# Antibody Fv designs against a bacterial TIGR02444 family protein

Target, a TIGR02444 family protein: MNANLQQLIRDDSLCYKLAAELHYLIEHAPFQQEKLDLILLEFLACNQQKSGHLLHLMRACNCPDLIEQLSSDALFYDRLNTLVADWQQTRELLRLRLQFSELMALLEDRKPREQGFIRRAETNLAVPEKPTSCAPARSQRGQIPTSDNSRLPLVLMTGQPHAKSQA

Starting Fv, numbered sequentially along each chain: VH: QVQLVQSGAEVKKPGASVKVSCKVSGYTFTDLSIHWVRQAPGKGLEWMGGFHPYLDSTIYAQKFQGRVTMTEDTSTDTAYMELSSLRSEDTAVYYCATQDGKTPFGLGFDPWGRGTLVTVSS VL: QSALTQPPSASGSPGQSVTISCTGTSSGVGRLFFVSWYQQHPGKAPKLMIYEDNKRPSGVPDRFSGSKSGNTASLTVSGLQAEDEADYYCSSLLGIRSGTVFGTGTKVTVL

A model of the two together, with the target as the first chain:
């Protein structure tokens, strides 16, 4: 649990660093295409790893926001995978810029939920002898989800068949 | 001009540890990324790890994860590589090498230290 | 992945050209990033000859040239001289978190 949380914190930080570098390259230095391609691929890989750790922890805590997070991930990866495929095929900078702007808006919409979860998880690990349940935010919904983590598939993010074939 | 001065040759027994040093002069130490590369006798170059300024952290090659620690002392402008649980296969020349610390990648390693021979024998 | 594939040897007569290939594996990311080439004479540390796929450091003669296409990089040494007889290694960045990998090495012989 603690090792997974520390990895999630590192992945989250790296994802935002990579997003900032992509923004810079797209707006100010798009001629550096080898760097842009490398950072874009690392951004995809970092987000996939972050999502895996985040969803694992949310499932382990029966976090009430898990279904919303899964839906957000599905949309985010649909857009990110489309952006990568379009860029690889077309090299059209205007399209990349517009798609990246949309992607950043999705990240900003997700940020309060994701970082709120991380902060609550940090607090719970800092208080020894506490039950391993998630923070009060789950209690605010008036229900505790059933602990059926086997039916909340991480696979939904990794490419359910039809949602990813938009190119 | 950047100069890298490495510590002298070492002979170790299996199971021991070795700590190789690399003193940097002629440049601002914190503007360099120090990497470590080894070469077994008659073999090719093998990257062990190094500081990545973009990540603000040290990255270790998977093969050495758990056995290697790379540290820096900015008060003496010296980088260290410590390899533990030595085996005979760890007999090699160990090089320190630099990259420009202001870019995350792409400049290659230049310059290199002269190398430190570490011999692991029973 | 453990290493980039290079031919074990290459040879040419003085004044000729030699081209050395460096090929990535298909595991993980199959593309090379920021390829460098190093020359190593016996008993000496490697010397950087090419960086960023095709750029030469100051002091490296223009008879050394690099190129890259996708998963394969090449070093060409034109106008071979006796001092070009050495081992040559490529390297590539596999990824920011994955680090750097070297090629298997090529011994160049000047006939």
């Amino acid at each position: 649990m603690n090792a997974n949380l520390q990895q999630l914190i590192r992945d989250d930080s790296l994802c935002y660093k990579l997003a900032a570098e992509l923004h810079y390259l797209i707006e100010h230095a798009p001629f550096q295409q080898e760097k842009l391609d490398l950072i874009l691929l690392e951004f995809l890989a970092c987000n996939q790893q972050k999502s895996g750790h985040l969803l694992h922890l949310m499932r382990a805590c029966n976090c009430p926001d898990l279904i919303e997070q899964l839906s957000s991930d599905a949309l985010f990866y649909d857009r990110l995978n489309t952006l990568v495929a379009d860029w690889q095929q077309t090299r059209e900078l205007l399209r990349l810029r517009l798609q990246f702007s949309e992607l950043m808006a999705l990240l900003e919409d997700r940020k309060p939920r994701e970082q709120g979860f991380i902060r609550r998880a940090e607090t719970n690990l800092a208080v020894p002898e506490k039950p391993t349940s998630c923070a009060p935010a789950r209690s605010q919904r008036g229900q505790i989800p059933t602990s059926d983590n086997s039916r909340l598939p991480l696979v939904l993010m990794t490419g359910q068949p039809h949602a990813k074939s938009q190119a | 001009q950047v100069q890298l001065v490495q510590s002298g040759a070492e002979v170790k027994k299996p199971g021991a540890s070795v700590k190789v040093s690399c003193k940097v002069s002629g440049y601002t130490f914190t503007d360099l990324s120090i990497h470590w590369v080894r070469q077994a006798p008659g073999k090719g170059l093998e990257w062990m790890g190094g500081f990545h300024p973009y990540l603000d952290s040290t990255i270790y090659a998977q093969k050495f994860q758990g056995r290697v620690t790379m540290t820096e002392d900015t008060s003496t402008d010296t980088a260290y590589m410590e390899l533990s649980s030595l085996r005979s296969e760890d007999t090699a020349v160990y090089y320190c090498a630099t990259q420009d610390g202001k870019t995350p990648f792409g400049l290659g390693f230049d310059p290199w230290g002269r190398g430190t021979l570490v011999t692991v024998s029973s | 992945q453990s290493a980039l594939t290079q031919p074990p040897s290459a040879s040419g007569s003085p004044g000729q050209s030699v081209t050395i290939s460096c090929t990535g594996t298909s595991s993980g990311v199959g593309r090379l990033f920021f390829v460098s080439w190093y020359q190593q004479h016996p008993g000496k540390a490697p010397k950087l000859m090419i960086y960023e796929d095709n750029k030469r450091p100051s002091g490296v003669p223009d008879r050394f040239s690099g190129s890259k296409s996708g998963n394969t990089a090449s070093l060409t040494v034109s106008g071979l001289q006796a001092e070009d007889e050495a081992d040559y290694y490529c390297s590539s960045l596999l990824g920011i978190r994955s680090g750097t990998v070297f090629g298997t090495g090529t011994k160049v012989t000047v006939l």

All structures and binding effects described here were predicted by computer, not measured.

## Heavy-chain Phe105 to Tyr, light-chain Arg97 to Tyr

Heavy-chain Phe105, in CDR-H3, lay against the target's helical Lys35, Leu38 and Ile39. Light-chain Arg97, in CDR-L3, formed a salt bridge with target Asp11, hydrogen-bonded to Gln49 and touched Leu14. Mutating both to tyrosine was predicted to be damaging, so the starting design remained the current lead. No reliable pose emerged. Losing the salt bridge may have contributed, but the mutations could not be separated.

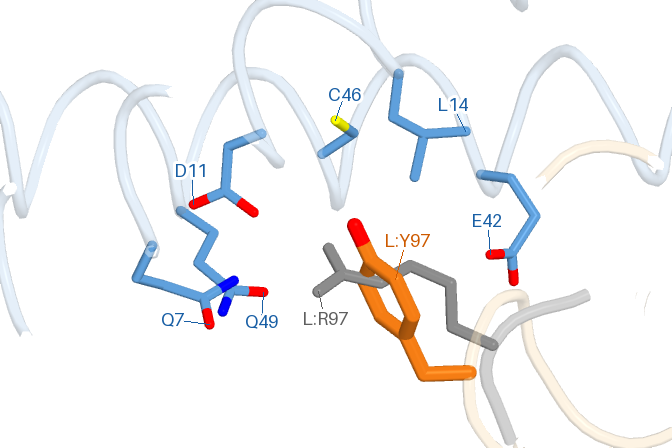
Light-chain Arg97 to Tyr near target Asp11, Leu14 and Gln49, overlaid on the starting pose, with the old side chain gray, the new one orange and target residues blue. These views use one predicted model apiece and draw its polar contacts as dashes; only those that persist from model to model count as bonds in the text.

## Light-chain Phe34 to Tyr and Ile96 to Tyr

Light-chain Phe34, in CDR-L1, contacted target Glu34, Lys35 and Leu38, and made a backbone hydrogen bond with Glu34. Ile96, in CDR-L3, rested on target Glu42. This pair was predicted to be highly damaging and was dropped. The model could not place the Fv confidently; either site may have lacked room for a larger, more polar side chain.

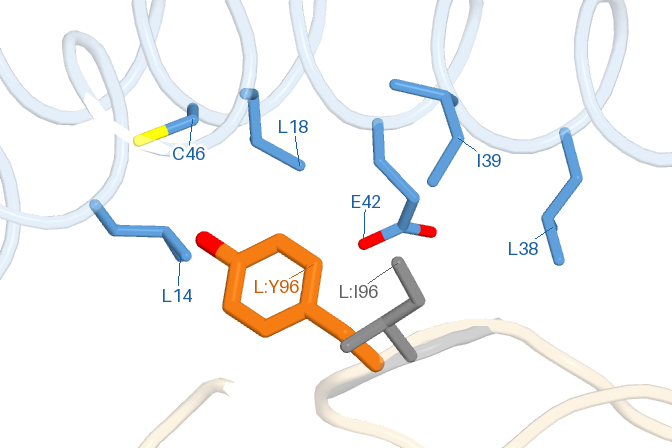
Light-chain Ile96 to Tyr near target Leu38, Ile39 and Glu42, overlaid on the starting pose.

## Heavy-chain Phe105 to Leu, light-chain Phe33 to Tyr

Heavy-chain Phe105 shared target Leu38 with light-chain Phe33, a CDR-L1 residue that also touched Glu34 and Leu41. The prediction was strongly damaging, and the current lead stood. With no dependable pose, one can only suspect that leucine covered less of the helix or that the added hydroxyl suited its leucines poorly.

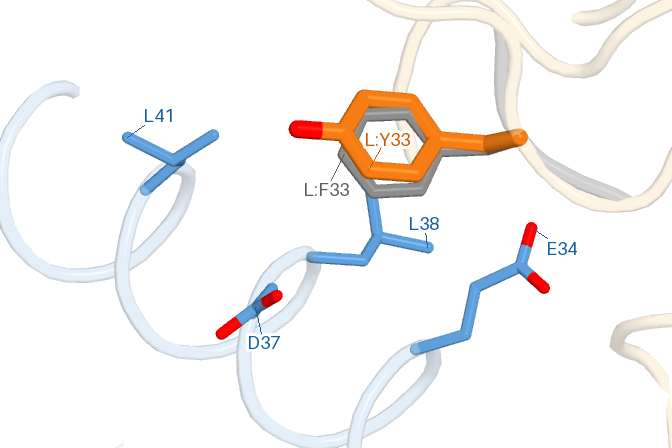
Light-chain Phe33 to Tyr near target Glu34, Leu38 and Leu41, overlaid on the starting pose.

## Light-chain Asp53 to Gly, Gly95 to Leu and Arg97 to Lys

Light-chain Asp53, in CDR-L2, sat near the similarly charged target Glu34. Gly95 grazed Leu38 and Glu42, while Arg97 paired with Asp11. Together the mutations were predicted to be damaging, and none was kept. The pose was uncertain. Any relief of charge repulsion may have been outweighed by altered loop shapes or by lysine's more limited hydrogen bonding.

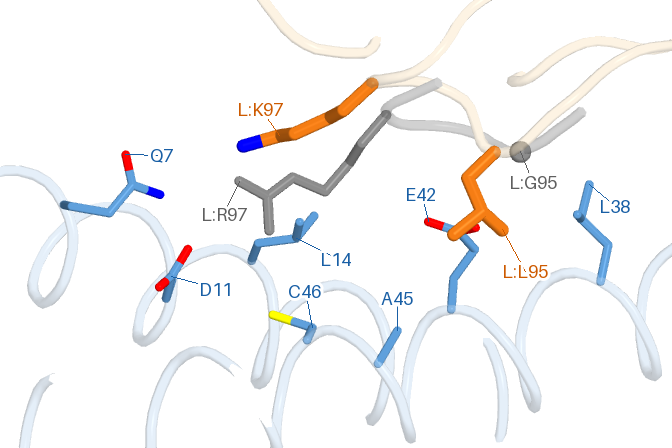
Light-chain Arg97 to Lys and Gly95 to Leu near target Asp11, Leu38 and Glu42, overlaid on the starting pose.

## Heavy-chain Phe105 to Tyr, light-chain Ile96 to Tyr

Heavy-chain Phe105 covered target Lys35, Leu38 and Ile39, and light-chain Ile96 met Glu42 farther along that helix. Tyrosine at both sites was predicted to be damaging and was discarded. There were no trustworthy contacts to explain this, although both designs containing Tyr96 had lost ground, hinting at a poor fit there.

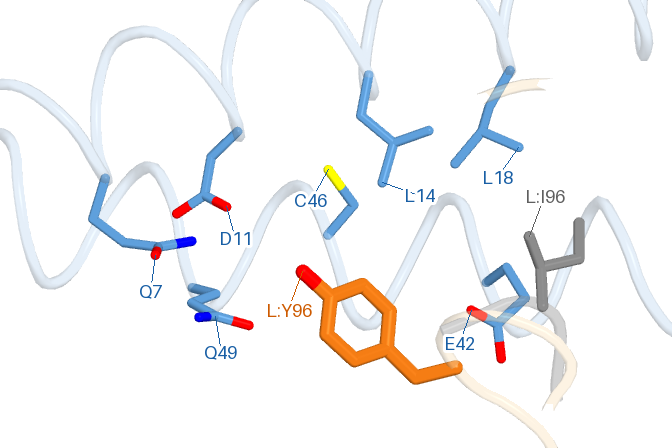
Light-chain Ile96 to Tyr near target Leu14, Glu42 and Cys46, overlaid on the starting pose.

## Heavy-chain Phe105 to Asp, light-chain Phe34 to Leu

Both phenylalanines leaned on target Lys35 and Leu38. Replacing them was predicted to be severely damaging, leaving the current lead in place. No convincing pose was found. Aspartate could in principle pair with Lys35, but removing both rings probably sacrificed too much nonpolar contact.

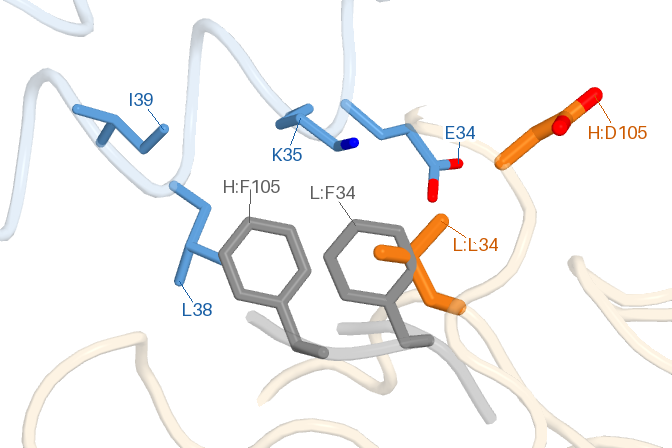
Light-chain Phe34 to Leu and heavy-chain Phe105 to Asp beside target Glu34, Lys35, Leu38 and Ile39.

## Heavy-chain Tyr54 to Glu, light-chain Phe34 to Trp

Heavy-chain Tyr54, in CDR-H2, touched target Leu18 and Glu21, while light-chain Phe34 sat against Glu34, Lys35 and Leu38. The design was set aside because its mutations were predicted to be very damaging. Its pose was unresolved, but the new glutamate may have repelled Glu21, and tryptophan may have been too bulky.

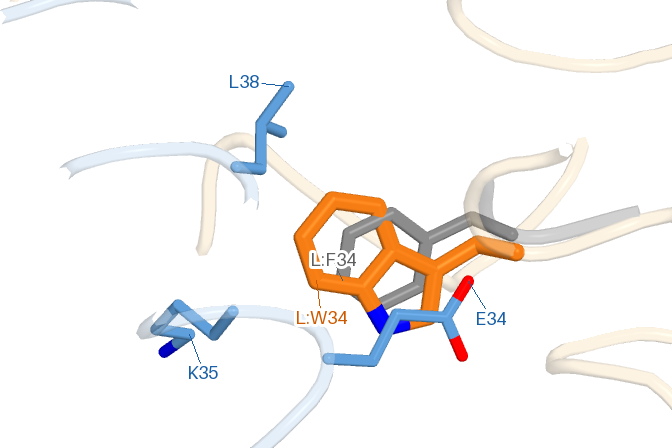
Light-chain Phe34 to Trp near target Glu34, Lys35 and Leu38, overlaid on the starting pose.

## Heavy-chain Gln99 to Glu and Phe105 to Tyr

Within CDR-H3, Gln99 had no stable target contact, whereas Phe105 touched Lys35, Leu38 and Ile39. This combination was predicted to be highly advantageous and became the current lead.

The pose shifted. Tyr105 left target Leu38 but kept Lys35 and Ile39, and now touched and hydrogen-bonded to Glu21. Heavy-chain Tyr54 gained a backbone hydrogen bond with target Lys17, and light-chain Leu93 settled against Leu38. Tyrosine plausibly suited this spot by combining a ring for packing with a hydroxyl for Glu21. Yet it had also appeared in damaging designs, so its partners evidently mattered. Glu99 made no lasting target contact but may have influenced the loop's shape.

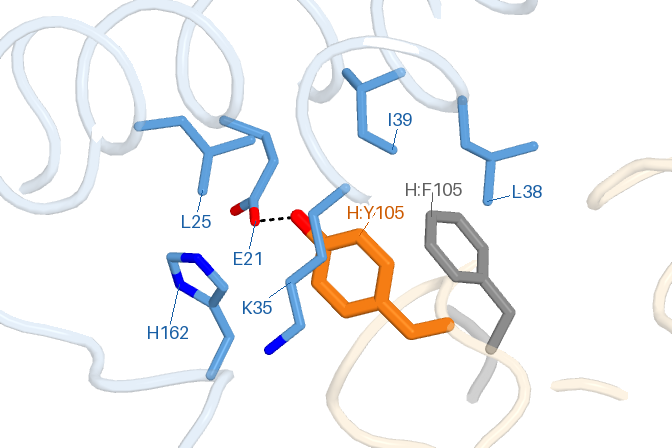
Heavy-chain Phe105 to Tyr near target Glu21, Lys35 and Ile39, with the old binder overlaid on the new pose.

## Heavy-chain Gly106 to Pro, light-chain Gly30 to Arg and Arg97 to Tyr

Neither glycine, in CDR-H3 and CDR-L1 respectively, contacted the target consistently. Light-chain Arg97 still bridged to target Asp11, hydrogen-bonded to Gln49 and touched Leu14 and Cys46. The mutations were predicted to be advantageous, and all were carried into the current lead.

In another shifted pose, Tyr97 hydrogen-bonded to Asp11 and lay against Ala45, Cys46 and Gln49. Light-chain Phe33 picked up target Leu41. Pro106 only brushed Leu38, and Arg30 found no steady partner. Broader packing or a proline-stiffened loop may have helped, but no mutation could be credited alone. Tyr97 and Tyr105 had been damaging together in the starting background, suggesting that their value depended on the surrounding residues.

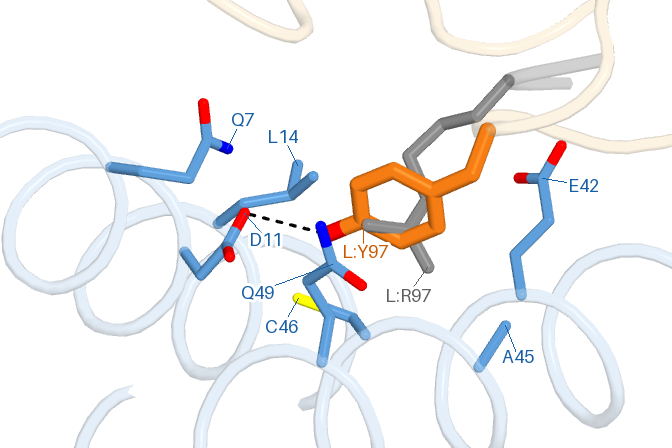
Light-chain Arg97 to Tyr beside target Asp11, Ala45, Cys46 and Gln49.

## Heavy-chain Leu55 to Asp and Tyr105 to Gly, light-chain Tyr97 to Ile

Heavy-chain Leu55, in CDR-H2, touched target Leu14. Heavy-chain Tyr105 hydrogen-bonded to Glu21, and light-chain Tyr97 to Asp11. Changing them together was predicted to be severely damaging, and the current lead was retained. No pose was credible. Likely costs included the missing Tyr105 side chain and a charge placed beside Leu14.

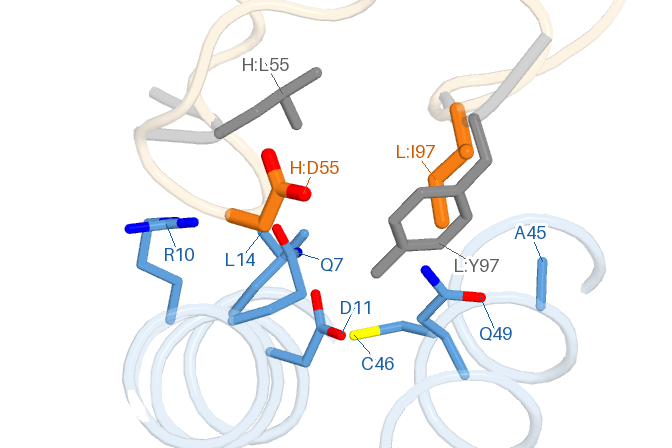
Light-chain Tyr97 to Ile and heavy-chain Leu55 to Asp near target Asp11, Leu14 and Cys46, overlaid on the preceding lead's pose.

## Light-chain Phe33 to Ile and Phe34 to Ile

Light-chain Phe33 covered target Asp37, Leu38 and Leu41, while Phe34 contacted Glu34, Lys35 and Leu38. The isoleucines were predicted to be strongly damaging and were not kept.

Ile33 retained only Leu38, which Ile34 scarcely reached, and the backbone hydrogen bond to Glu34 disappeared. Light-chain Arg31 also stopped packing against target Asp37. A new salt bridge from light-chain Glu52 to target Lys35 did not compensate. The shorter, branched side chains apparently could not cover the helix as the rings had.

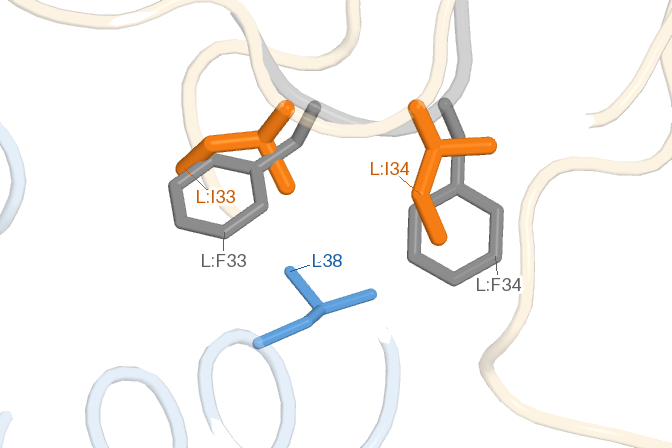
Light-chain Phe33 to Ile and Phe34 to Ile near target Leu38, with the old binder overlaid on the new pose.

## Heavy-chain Tyr54 to Phe, light-chain Tyr97 to Glu

Heavy-chain Tyr54 touched target Leu14 and Lys17, with a backbone hydrogen bond to the latter. Light-chain Tyr97 linked Asp11 with Ala45, Cys46 and Gln49. A highly damaging prediction left the current lead unchanged. The pose was unreliable. Repulsion between Glu97 and Asp11 was a plausible cause, though the loss of Tyr54's hydroxyl could not be excluded.

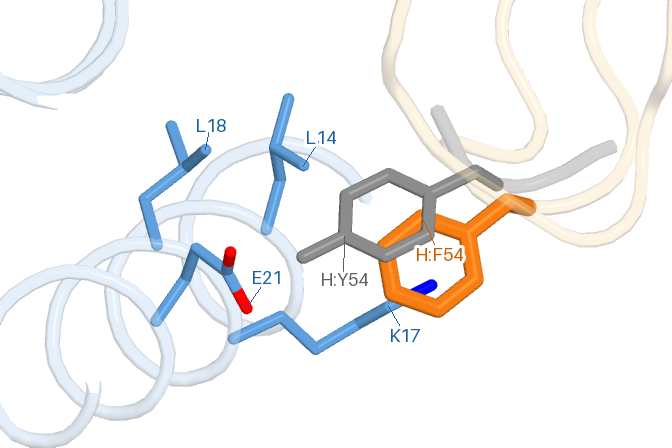
Heavy-chain Tyr54 to Phe near target Leu14, Lys17 and Glu21, overlaid on the preceding lead's pose.

## Heavy-chain Leu55 to Glu, light-chain Arg31 to Thr

Heavy-chain Leu55 rested on target Leu14. Light-chain Arg31, in CDR-L1, formed a salt bridge with target Asp37, although it also lay near the positive Arg91 in a target loop. These mutations were predicted to be very damaging and were abandoned.

The Fv adopted a different pose, with Glu55 forming a salt bridge to Lys17 and Thr31 just grazing Leu41. That new charge pair seemingly could not replace the Leu14 packing and the Asp37 bridge.

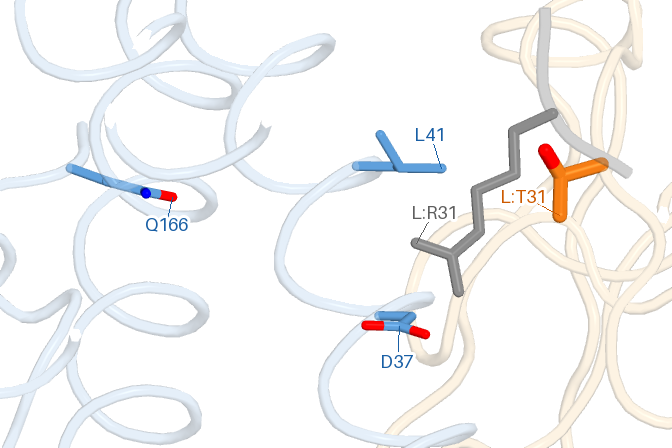
Light-chain Arg31 to Thr near target Asp37 and Leu41.

## Light-chain Asp53 to Asn, Ile96 to Leu and Tyr97 to Leu

Light-chain Asp53 faced target Glu34, Ile96 touched Glu42, and Tyr97 hydrogen-bonded to Asp11. The mutations were predicted to be tolerated, with essentially no change, so the current lead stayed.

The pose moved, and Asn53 hydrogen-bonded to Glu34. Leu96 kept Glu42 and added a backbone hydrogen bond to it, while Leu97 traded the tyrosine's contacts for Leu14. Gains and losses may have cancelled.

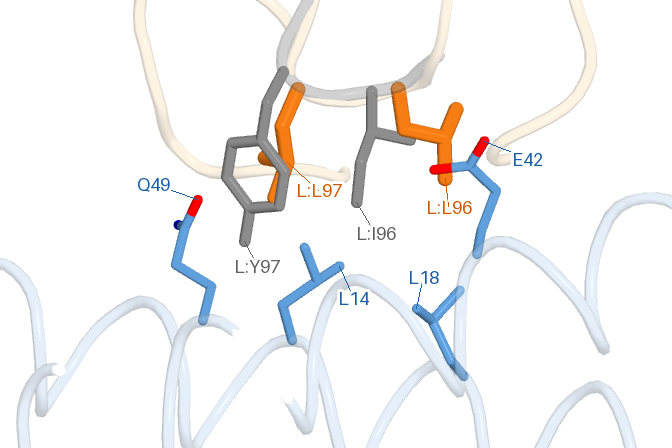
Light-chain Tyr97 to Leu and Ile96 to Leu near target Leu14, Glu42 and Gln49, with the old binder overlaid on the new pose.

## The resulting design and the target's preferences

The best design carried heavy-chain Glu99, Tyr105 and Pro106 with light-chain Arg30 and Tyr97. It was predicted to be highly advantageous over the start, with moderate confidence in its interface.

Final Fv: VH: QVQLVQSGAEVKKPGASVKVSCKVSGYTFTDLSIHWVRQAPGKGLEWMGGFHPYLDSTIYAQKFQGRVTMTEDTSTDTAYMELSSLRSEDTAVYYCATEDGKTPYPLGFDPWGRGTLVTVSS VL: QSALTQPPSASGSPGQSVTISCTGTSSGVRRLFFVSWYQQHPGKAPKLMIYEDNKRPSGVPDRFSGSKSGNTASLTVSGLQAEDEADYYCSSLLGIYSGTVFGTGTKVTVL

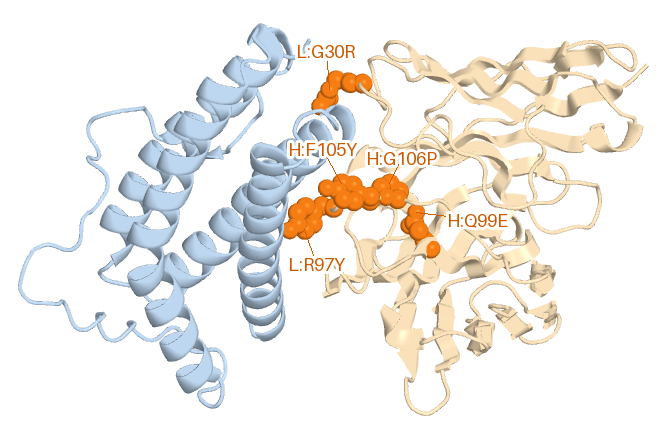
The final complex, with the target pale blue, the binder pale orange and side chains that differ from the start as orange spheres.

The predictions favored aromatic coverage of the target helix from Glu34 to Leu41, centered on Leu38. Light-chain Phe33 and Phe34 supplied it, and every design altering either was strongly damaging. Heavy-chain position 105 did best as tyrosine, alongside Glu99, reaching from Lys35 and Ile39 to Glu21. Heavy-chain Tyr54 and Leu55 covered target Leu14 and Lys17.

Around this core, the target's acids paired with positive or hydrogen-bonding groups: Asp37 with light-chain Arg31, Glu34 with light-chain framework Lys68, and Asp11 with light-chain Tyr97. Leucine at 97 was tolerated together with Asn53 and Leu96, and position 96 fared better with aliphatic side chains than with tyrosine.

The predictions argued against shrinking the central rings, or placing acids at heavy-chain 54, 55 and 105 or light-chain 97. Because every mutation was tested with others, these preferences are best read as applying to combinations.